The binder covered a patch of a Bacillota Cu-Zn superoxide dismutase made mostly of loops, with a stretch of beta strand along one side. This surface mixed exposed aromatic rings and prolines with accessible backbone groups and several charged side chains. The structures and effects on binding described here all came from computation, so they are plausible estimates and were never measured.

Target sequence: MYGCQPYEYPYEHDLRAVSSQHGWRKGQSFAEIQGGPLAPNLHGYVVFTDVPYGTEVFVEVSGLPAFQPATGNQPQIGPFGFHLHEHGVCTVGNPEDPFTAAGSHWNPTQQPHGNHVGDFPVLFSNDGYARMTFFTNKISAADVVGRSLIIHQSPDDFHSQPAGNSGKRLACGLIYAG

Starting binder: LERLKKDPESKKIIDEIYNLTWLAPKITDESLAQIYAAFYKLGNKYKDDEEGYDIVNDYYIEALEKFVEDFQ

The two are predicted to dock like this:
Amino acid sequence: MYGCQPYEYPYEHDLRAVSSQHGWRKGQSFAEIQGGPLAPNLHGYVVFTDVPYGTEVFVEVSGLPAFQPATGNQPQIGPFGFHLHEHGVCTVGNPEDPFTAAGSHWNPTQQPHGNHVGDFPVLFSNDGYARMTFFTNKISAADVVGRSLIIHQSPDDFHSQPAGNSGKRLACGLIYAG
Amino acid sequence: LERLKKDPESKKIIDEIYNLTWLAPKITDESLAQIYAAFYKLGNKYKDDEEGYDIVNDYYIEALEKFVEDFQ
Repeated sequence: MYGCQPYEYPYEHDLRAVSSQHGWRKGQSFAEIQGGPLAPNLHGYVVFTDVPYGTEVFVEVSGLPAFQPATGNQPQIGPFGFHLHEHGVCTVGNPEDPFTAAGSHWNPTQQPHGNHVGDFPVLFSNDGYARMTFFTNKISAADVVGRSLIIHQSPDDFHSQPAGNSGKRLACGLIYAG
Repeated sequence: LERLKKDPESKKIIDEIYNLTWLAPKITDESLAQIYAAFYKLGNKYKDDEEGYDIVNDYYIEALEKFVEDFQ
């Protein structure tokens, strides 16, 4: 075998010598996020990784619009609402209101907004870049395959129905198995 | 987080977030907006400091868990 590692679990790869007491099942799923017409330079990645008692979500995104406070008829831009949507369909559709084919927030537990399984932390951007990692026990990596991720233009307030007043959809990504 | 508090400006922002999140009786739409603005300032300050930026994001996630709890 290869000398493992002070720092990592050995993964089984034809070797039964790896320690079984370290044999967590490690499922993963992935999405590539692509900006639509409201944020054409936006791109990024999301990785869901099963861990003990839940799932770790890693997000890295570039090309987010600059923060703008709300003014008159213009909504606040940033921090950006970030949600699982029910359909893995990222067609732009109407360029002034993109990605409606992705449907509503994914809500398998029939909960109000703020408590959907995919009501994730908002993305803070600095110079168009956002990076975060968070834990959730509401989903597994496999559960989310075939759903979509949407980044919204405005912050989620975590209580307004049905979508936390997050505004129009900047970007979409289909979630696929690892 | 203790590393960031060595800078007085950062400590002021960190304490403001703590007061609005954990010490306030509840989080409102107004206080949430103040918390978001404070995290923007902190993130901008550490955007070129990889360890510092990760600490800011970890603090953000802790605070968010409290927001969601208060709105349930």

The binder's third and fourth helices did most of the work. Its Tyr36, Phe39, Tyr40 and Tyr60 surrounded target Phe124, while its Ile61, Leu64 and Val68 ran across target Phe134, Pro121 and Phe158. Each round altered the best design up to that point, called the parent.

## Round 1: Asp29 and Asn44

The pair p.Asp29Met + p.Asn44His ranked far worse than the starting design, which remained the parent. Binder Asp29 had hydrogen-bonded to target His159, despite lying near the like charge of target Asp157, and binder Asn44 had bonded to target Asn126. The variant could not be placed reliably, so its contacts were unknown. Disruption of either bond might have contributed.

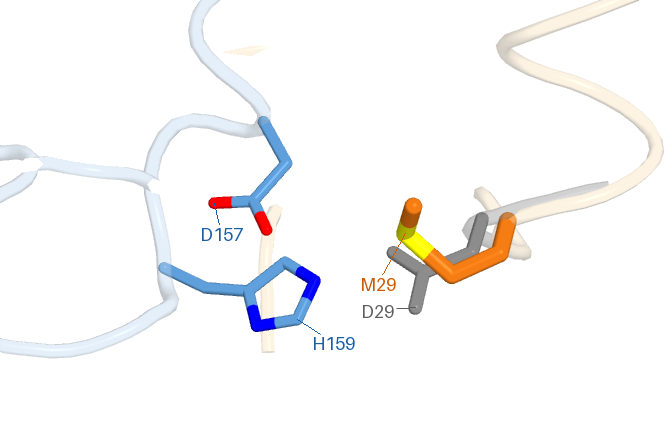
The p.Asp29Met change overlaid on the parent's pose, with the old side chain gray, the new one orange, and target Asp157 and His159 blue. Dashes in these pictures mark polar contacts in a single prediction; a bond that most other predictions lack is treated as absent in the text.

## Round 2: Phe39 and Lys47

Predicted affinity fell sharply with p.Phe39Met + p.Lys47Ser, and both were dropped. In the parent, binder Phe39 rested against target Phe124, and binder Lys47 formed a salt bridge with target Asp127. No dependable binding mode emerged for the variant. Methionine lacks the ring and serine the charge, but the two effects could not be separated.

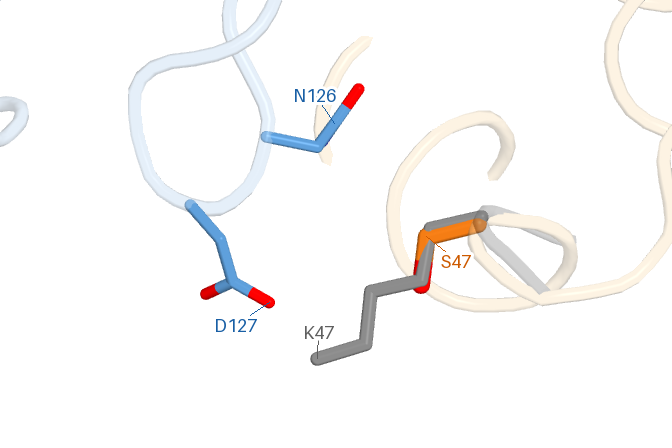
The p.Lys47Ser change overlaid on the parent's pose, beside target Asn126 and Asp127.

## Round 3: Asn44

On its own, p.Asn44Met was predicted to be severely damaging and was not kept. Methionine cannot reproduce the hydrogen bond from the binder's amide to target Asn126. The variant's placement was too uncertain to inspect, but this result and round 1 both suggested that the starting design relied on that small polar side chain.

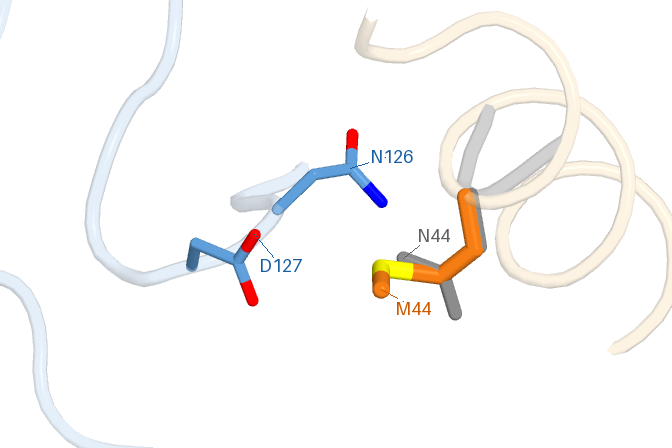
The p.Asn44Met change superimposed on the parent's pose, with target Asn126 and Asp127.

## Round 4: Leu64

With p.Leu64His, predicted affinity increased greatly, and the variant became the parent. Histidine lay against target Pro121 and Phe158, just as leucine had. Elsewhere, binder Tyr40 gained contact with target Ser125, binder Ile61 reached target Met132, and binder Glu50 formed a salt bridge with target Arg131. A flat imidazole may fit between proline and phenylalanine rings better than a branched chain does, letting the whole binder settle more closely.

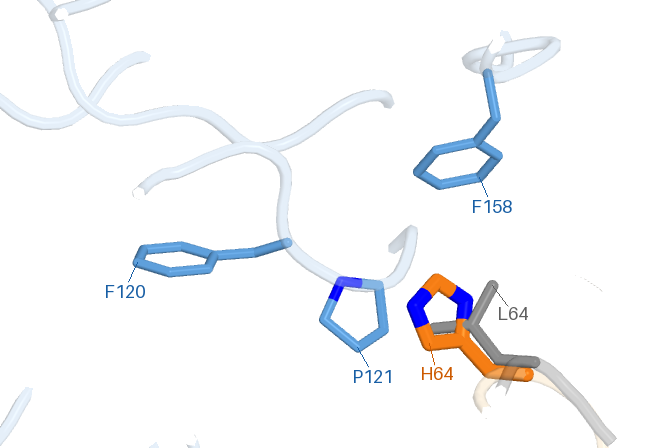
The p.Leu64His change among target Phe120, Pro121 and Phe158.

## Round 5: Phe71

The change p.Phe71Arg ranked about level with the parent and was not adopted. Binder Phe71 had leaned on target Phe158 and His159. Arginine gave up the first, stayed against the second, and hydrogen-bonded to both His159 and the backbone of target Asp157. The new polar bonds apparently just offset the lost aromatic contact.

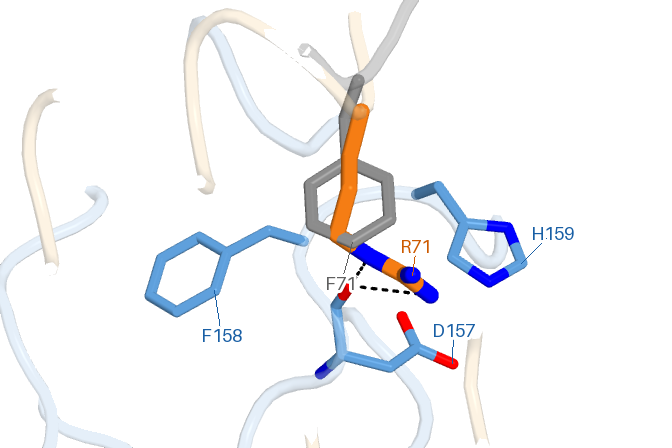
The p.Phe71Arg change next to target Asp157, Phe158 and His159.

## Round 6: Tyr40 and Phe71

Together, p.Tyr40Asn + p.Phe71Arg were predicted to be tolerated without benefit, so the parent stood. Binder Tyr40 had spread over target Phe67, Gly78, Pro79, Phe124 and Ser125. Asparagine retained only Phe124 and added a backbone hydrogen bond with target Asn126, while binder Arg71 bonded to the backbone of target Asp157. Binder Asn57 gained a bond to the backbone of target Thr133, and binder Glu50 lost its salt bridge. The tyrosine's broad footprint therefore seemed replaceable.

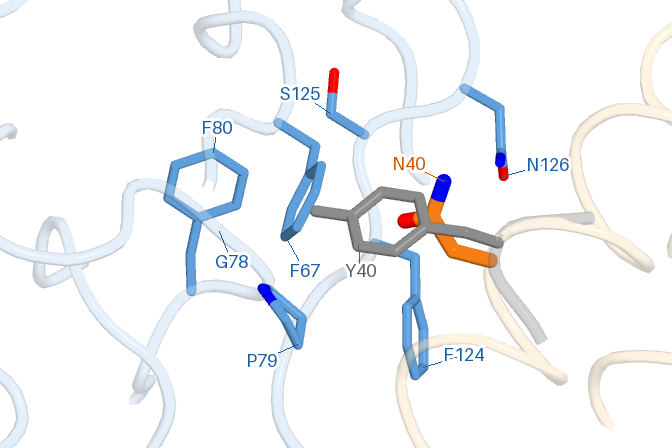
The p.Tyr40Asn change with target Phe67, Gly78, Pro79, Phe80, Phe124, Ser125 and Asn126.

## Round 7: Leu32

The substitution p.Leu32Phe was expected to reduce affinity greatly and was discarded. Binder Leu32 had sat against target Asp157, whereas phenylalanine only grazed that residue and target Phe158. Binder Tyr36 lost its hydrogen bond to the backbone of target Asp156, and binder Glu50 lost its salt bridge. Binder Asp29 also moved away from target Asp157, which should have eased repulsion. The larger ring may have kept the helix from seating against this loop.

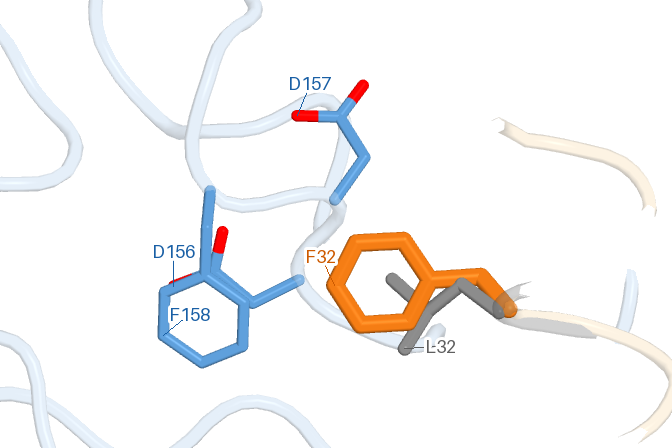
The p.Leu32Phe change beside target Asp156, Asp157 and Phe158.

## Round 8: Tyr40 and Gly43

The combination p.Tyr40Gln + p.Gly43Phe ranked better, and both changes joined His64 in the new parent. Binder Gln40 covered less surface than tyrosine but kept contact with target Phe124, and it hydrogen-bonded to target Asn126 and the backbone of Ser125. Binder Gly43 had scarcely reached Asn126, whereas Phe43 lay against Phe124 and made a backbone hydrogen bond with Asn126.

The surroundings adjusted too. Binder Asn44 switched to a backbone bond with target Asn126, and binder Tyr53 and Asn57 gained bonds to the target backbone at Arg131 and Thr133, respectively. Binder Lys47 lost its close packing with target Asp127, and binder Glu50 its salt bridge. The new ring plausibly restored cover around Phe124 while glutamine satisfied the loop's polar groups, though neither change was tested alone.

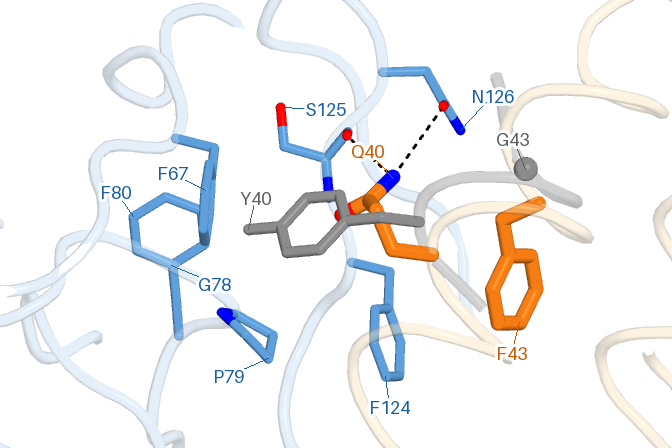
The p.Tyr40Gln + p.Gly43Phe changes with target Phe67, Gly78, Pro79, Phe80, Phe124, Ser125 and Asn126.

## Round 9: Leu32 and Phe71

Predicted affinity decreased with p.Leu32Tyr + p.Phe71Gly, and the parent was retained. Binder Tyr32 kept leucine's contact with target Asp157 and added a hydrogen bond to its backbone, while binder Asp29 no longer sat near that charge. Glycine, however, gave up the contact between binder Phe71 and target His159, and it also tends to destabilize helices. Either that loss or the bulk at position 32 could have been responsible.

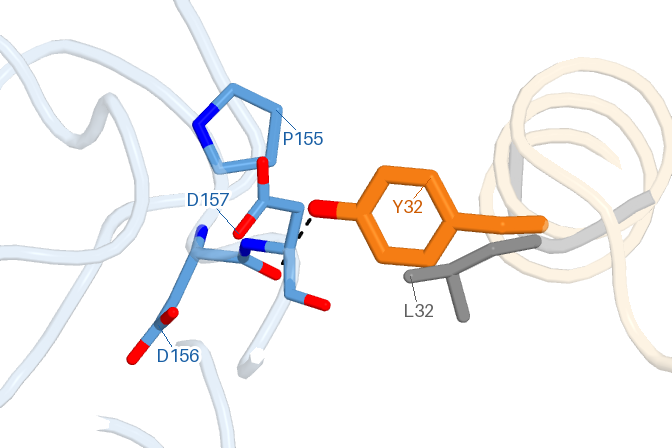
The p.Leu32Tyr change near target Pro155, Asp156 and Asp157.

## Round 10: Leu32 and Asp58

The variant p.Leu32Phe + p.Asp58Thr ranked worse and was set aside. This time binder Phe32 lay against target Phe158 as well as Asp157, binder Gln72 gained a hydrogen bond to target Asn115, and binder Asp29 drew away from Asp157. Binder position 58 made no lasting target contact in either form. The contacts did not explain the decline, although crowding by the ring or threonine's poor helix propensity might have contributed.

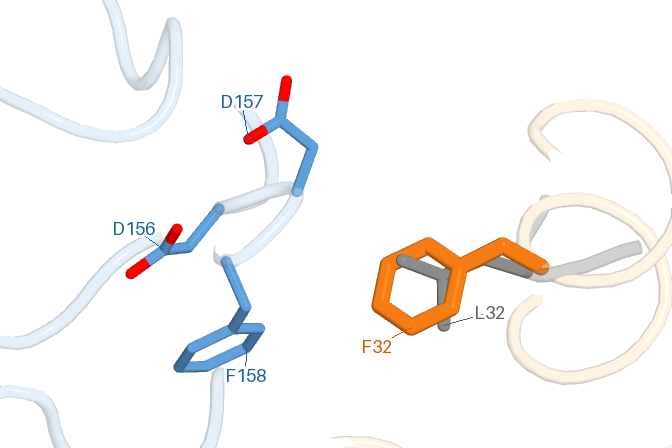
The p.Leu32Phe change with target Asp156, Asp157 and Phe158.

## Round 11: Glu65 to isoleucine

Predicted affinity was essentially unchanged by p.Glu65Ile, which was not carried forward. Binder Glu65 had only brushed target Phe135, and isoleucine made no persistent contact, so the added hydrophobic surface apparently went unused.

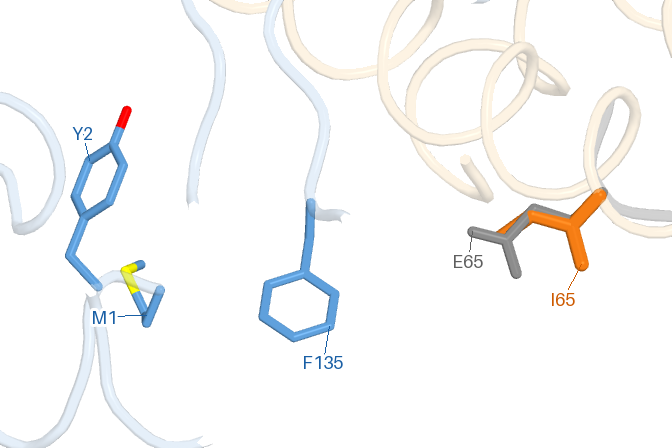
The p.Glu65Ile change with target Met1, Tyr2 and Phe135.

## Round 12: Glu65 to methionine

The alternative p.Glu65Met ranked about the same as the parent, which stayed in place. Although longer and more flexible than isoleucine, methionine also failed to engage target Phe135 steadily. Binder position 65 seemed to lie just outside the useful interface.

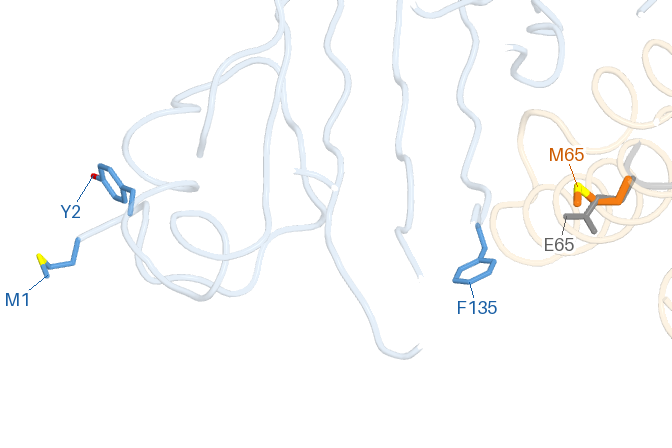
The p.Glu65Met change with target Met1, Tyr2 and Phe135.

## Round 13: Gln40

The single change p.Gln40Met was predicted to be highly damaging and was rejected. Methionine is close to glutamine in size but lacks the amide that had bonded to target Asn126 and the backbone of Ser125. The variant had no trustworthy position on the target. Since tyrosine, asparagine and glutamine had all served here, a polar group probably mattered, at least with binder Phe43 alongside.

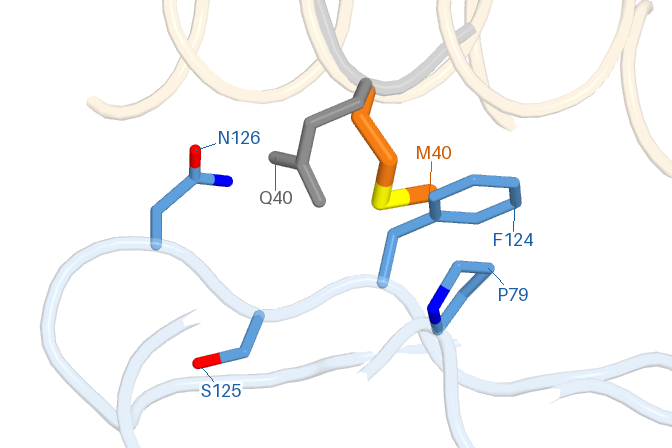
The p.Gln40Met change overlaid on the parent's pose, with target Pro79, Phe124, Ser125 and Asn126.

## Round 14: Asn57 and Phe67

The changes p.Asn57Gln + p.Phe67Ile were predicted to be neutral together, and neither was kept. Binder Gln57 hydrogen-bonded to the target backbone at Arg131 instead of Thr133, and it touched target Met132, which binder Tyr60 no longer reached. Binder Phe67 had rested on target Phe158, but isoleucine hardly met it. At target Asn126, the backbone bonds of binder Phe43 and Asn44 gave way to a bond from the Asn44 side chain. These exchanges appeared to cancel out.

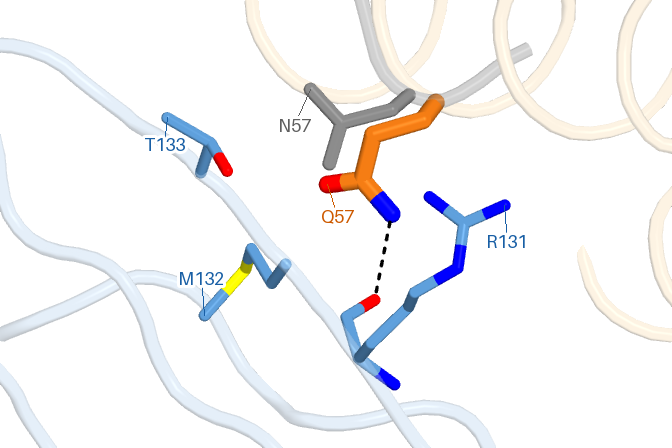
The p.Asn57Gln change along target Arg131, Met132 and Thr133.

## Round 15: Asp29 and His64

The pair p.Asp29Gly + p.His64Asp was expected to reduce affinity severely, leaving the parent in place. Binder Gly29 shed the repulsion from target Asp157 but also the hydrogen bond to target His159. Binder Asp64 still touched target Pro121 but lost Phe158, which binder Leu32 now contacted. Binder Phe43 lost its bond to target Asn126, and binder Tyr60 its contact with target Met132. Burying a carboxylate beside nonpolar rings was a likely cost, though the glycine may have shared the blame.

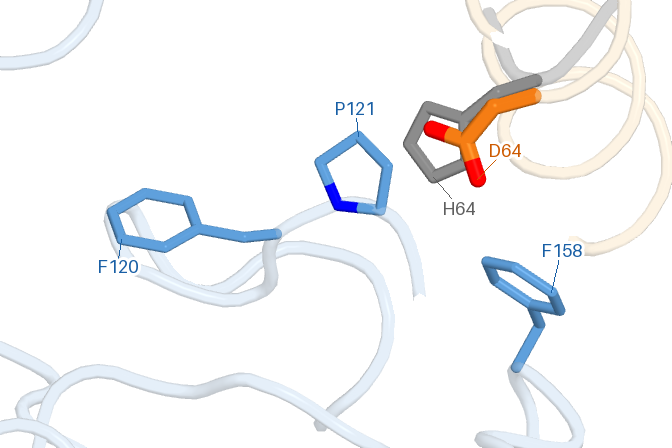
The p.His64Asp change among target Phe120, Pro121 and Phe158.

## Round 16: Arg3

With p.Arg3Lys the ranking hardly moved, and the parent was retained. This position lay in the binder's first helix, where neither side chain held a contact with the target, and the swap preserved the positive charge.

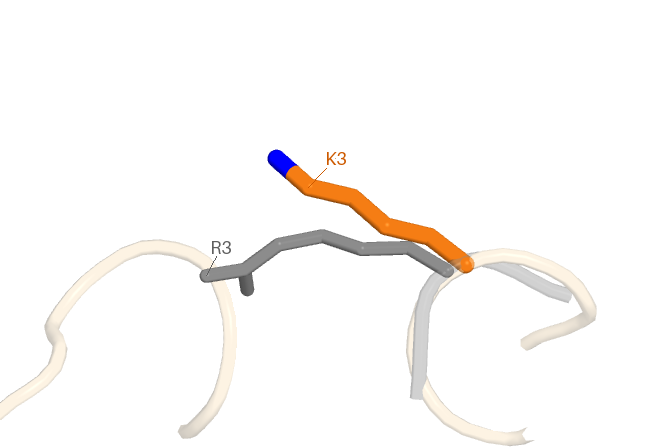
The p.Arg3Lys change, with no target residue near enough to be drawn.

## The best design and what the target favored

The best design was that of round 8, carrying p.Tyr40Gln + p.Gly43Phe + p.Leu64His. It ranked far better than the start, and its interface was predicted with confidence.

Final binder: LERLKKDPESKKIIDEIYNLTWLAPKITDESLAQIYAAFQKLFNKYKDDEEGYDIVNDYYIEAHEKFVEDFQ

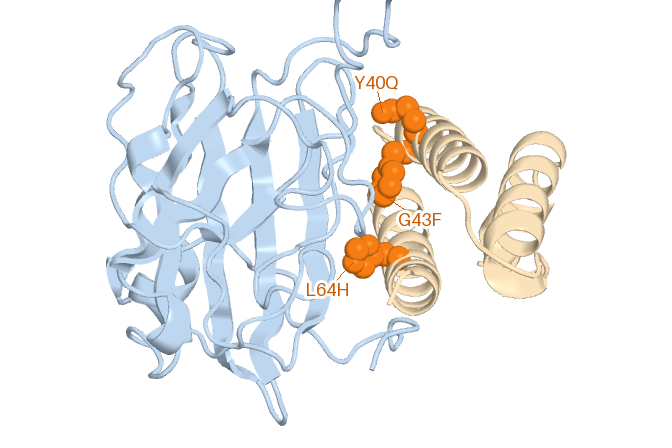
The final complex, with the target pale blue, the binder pale orange, and the side chains that differ from the start as orange spheres.

The predictions favored a binder that covered two nonpolar patches. Target Phe124 was enclosed by the rings of binder Tyr36, Phe39, Phe43 and Tyr60. Target Pro121 and Phe158 were spanned by binder His64, the clearest single gain, with hydrophobic Ile61, Phe67 and Val68 nearby. Polar partners lined the edges: binder Gln40 and Asn44 met the target loop around Asn126, binder Tyr53 and Asn57 bonded to the strand's backbone, and binder Lys47 and Asp54 paired with target Asp127 and Arg131. Several of these positions were never varied, so their roles rested on modelled contacts alone.

On the binder, the predictions argued against methionine at 40 or 44 and against enlarging Leu32 to an aromatic ring. Less certainly, because the changes came in pairs, they also disfavored an acid at 64, glycine at 29 or 71, and the joint loss of Phe39 and Lys47. Positions 3 and 65 offered nothing with the residues tried, and 71 accepted arginine as readily as phenylalanine. Overall, the predicted preference was for rings against the target's exposed rings, amides beside its Asn126 loop, and a moderately sized aliphatic side chain facing its Asp157.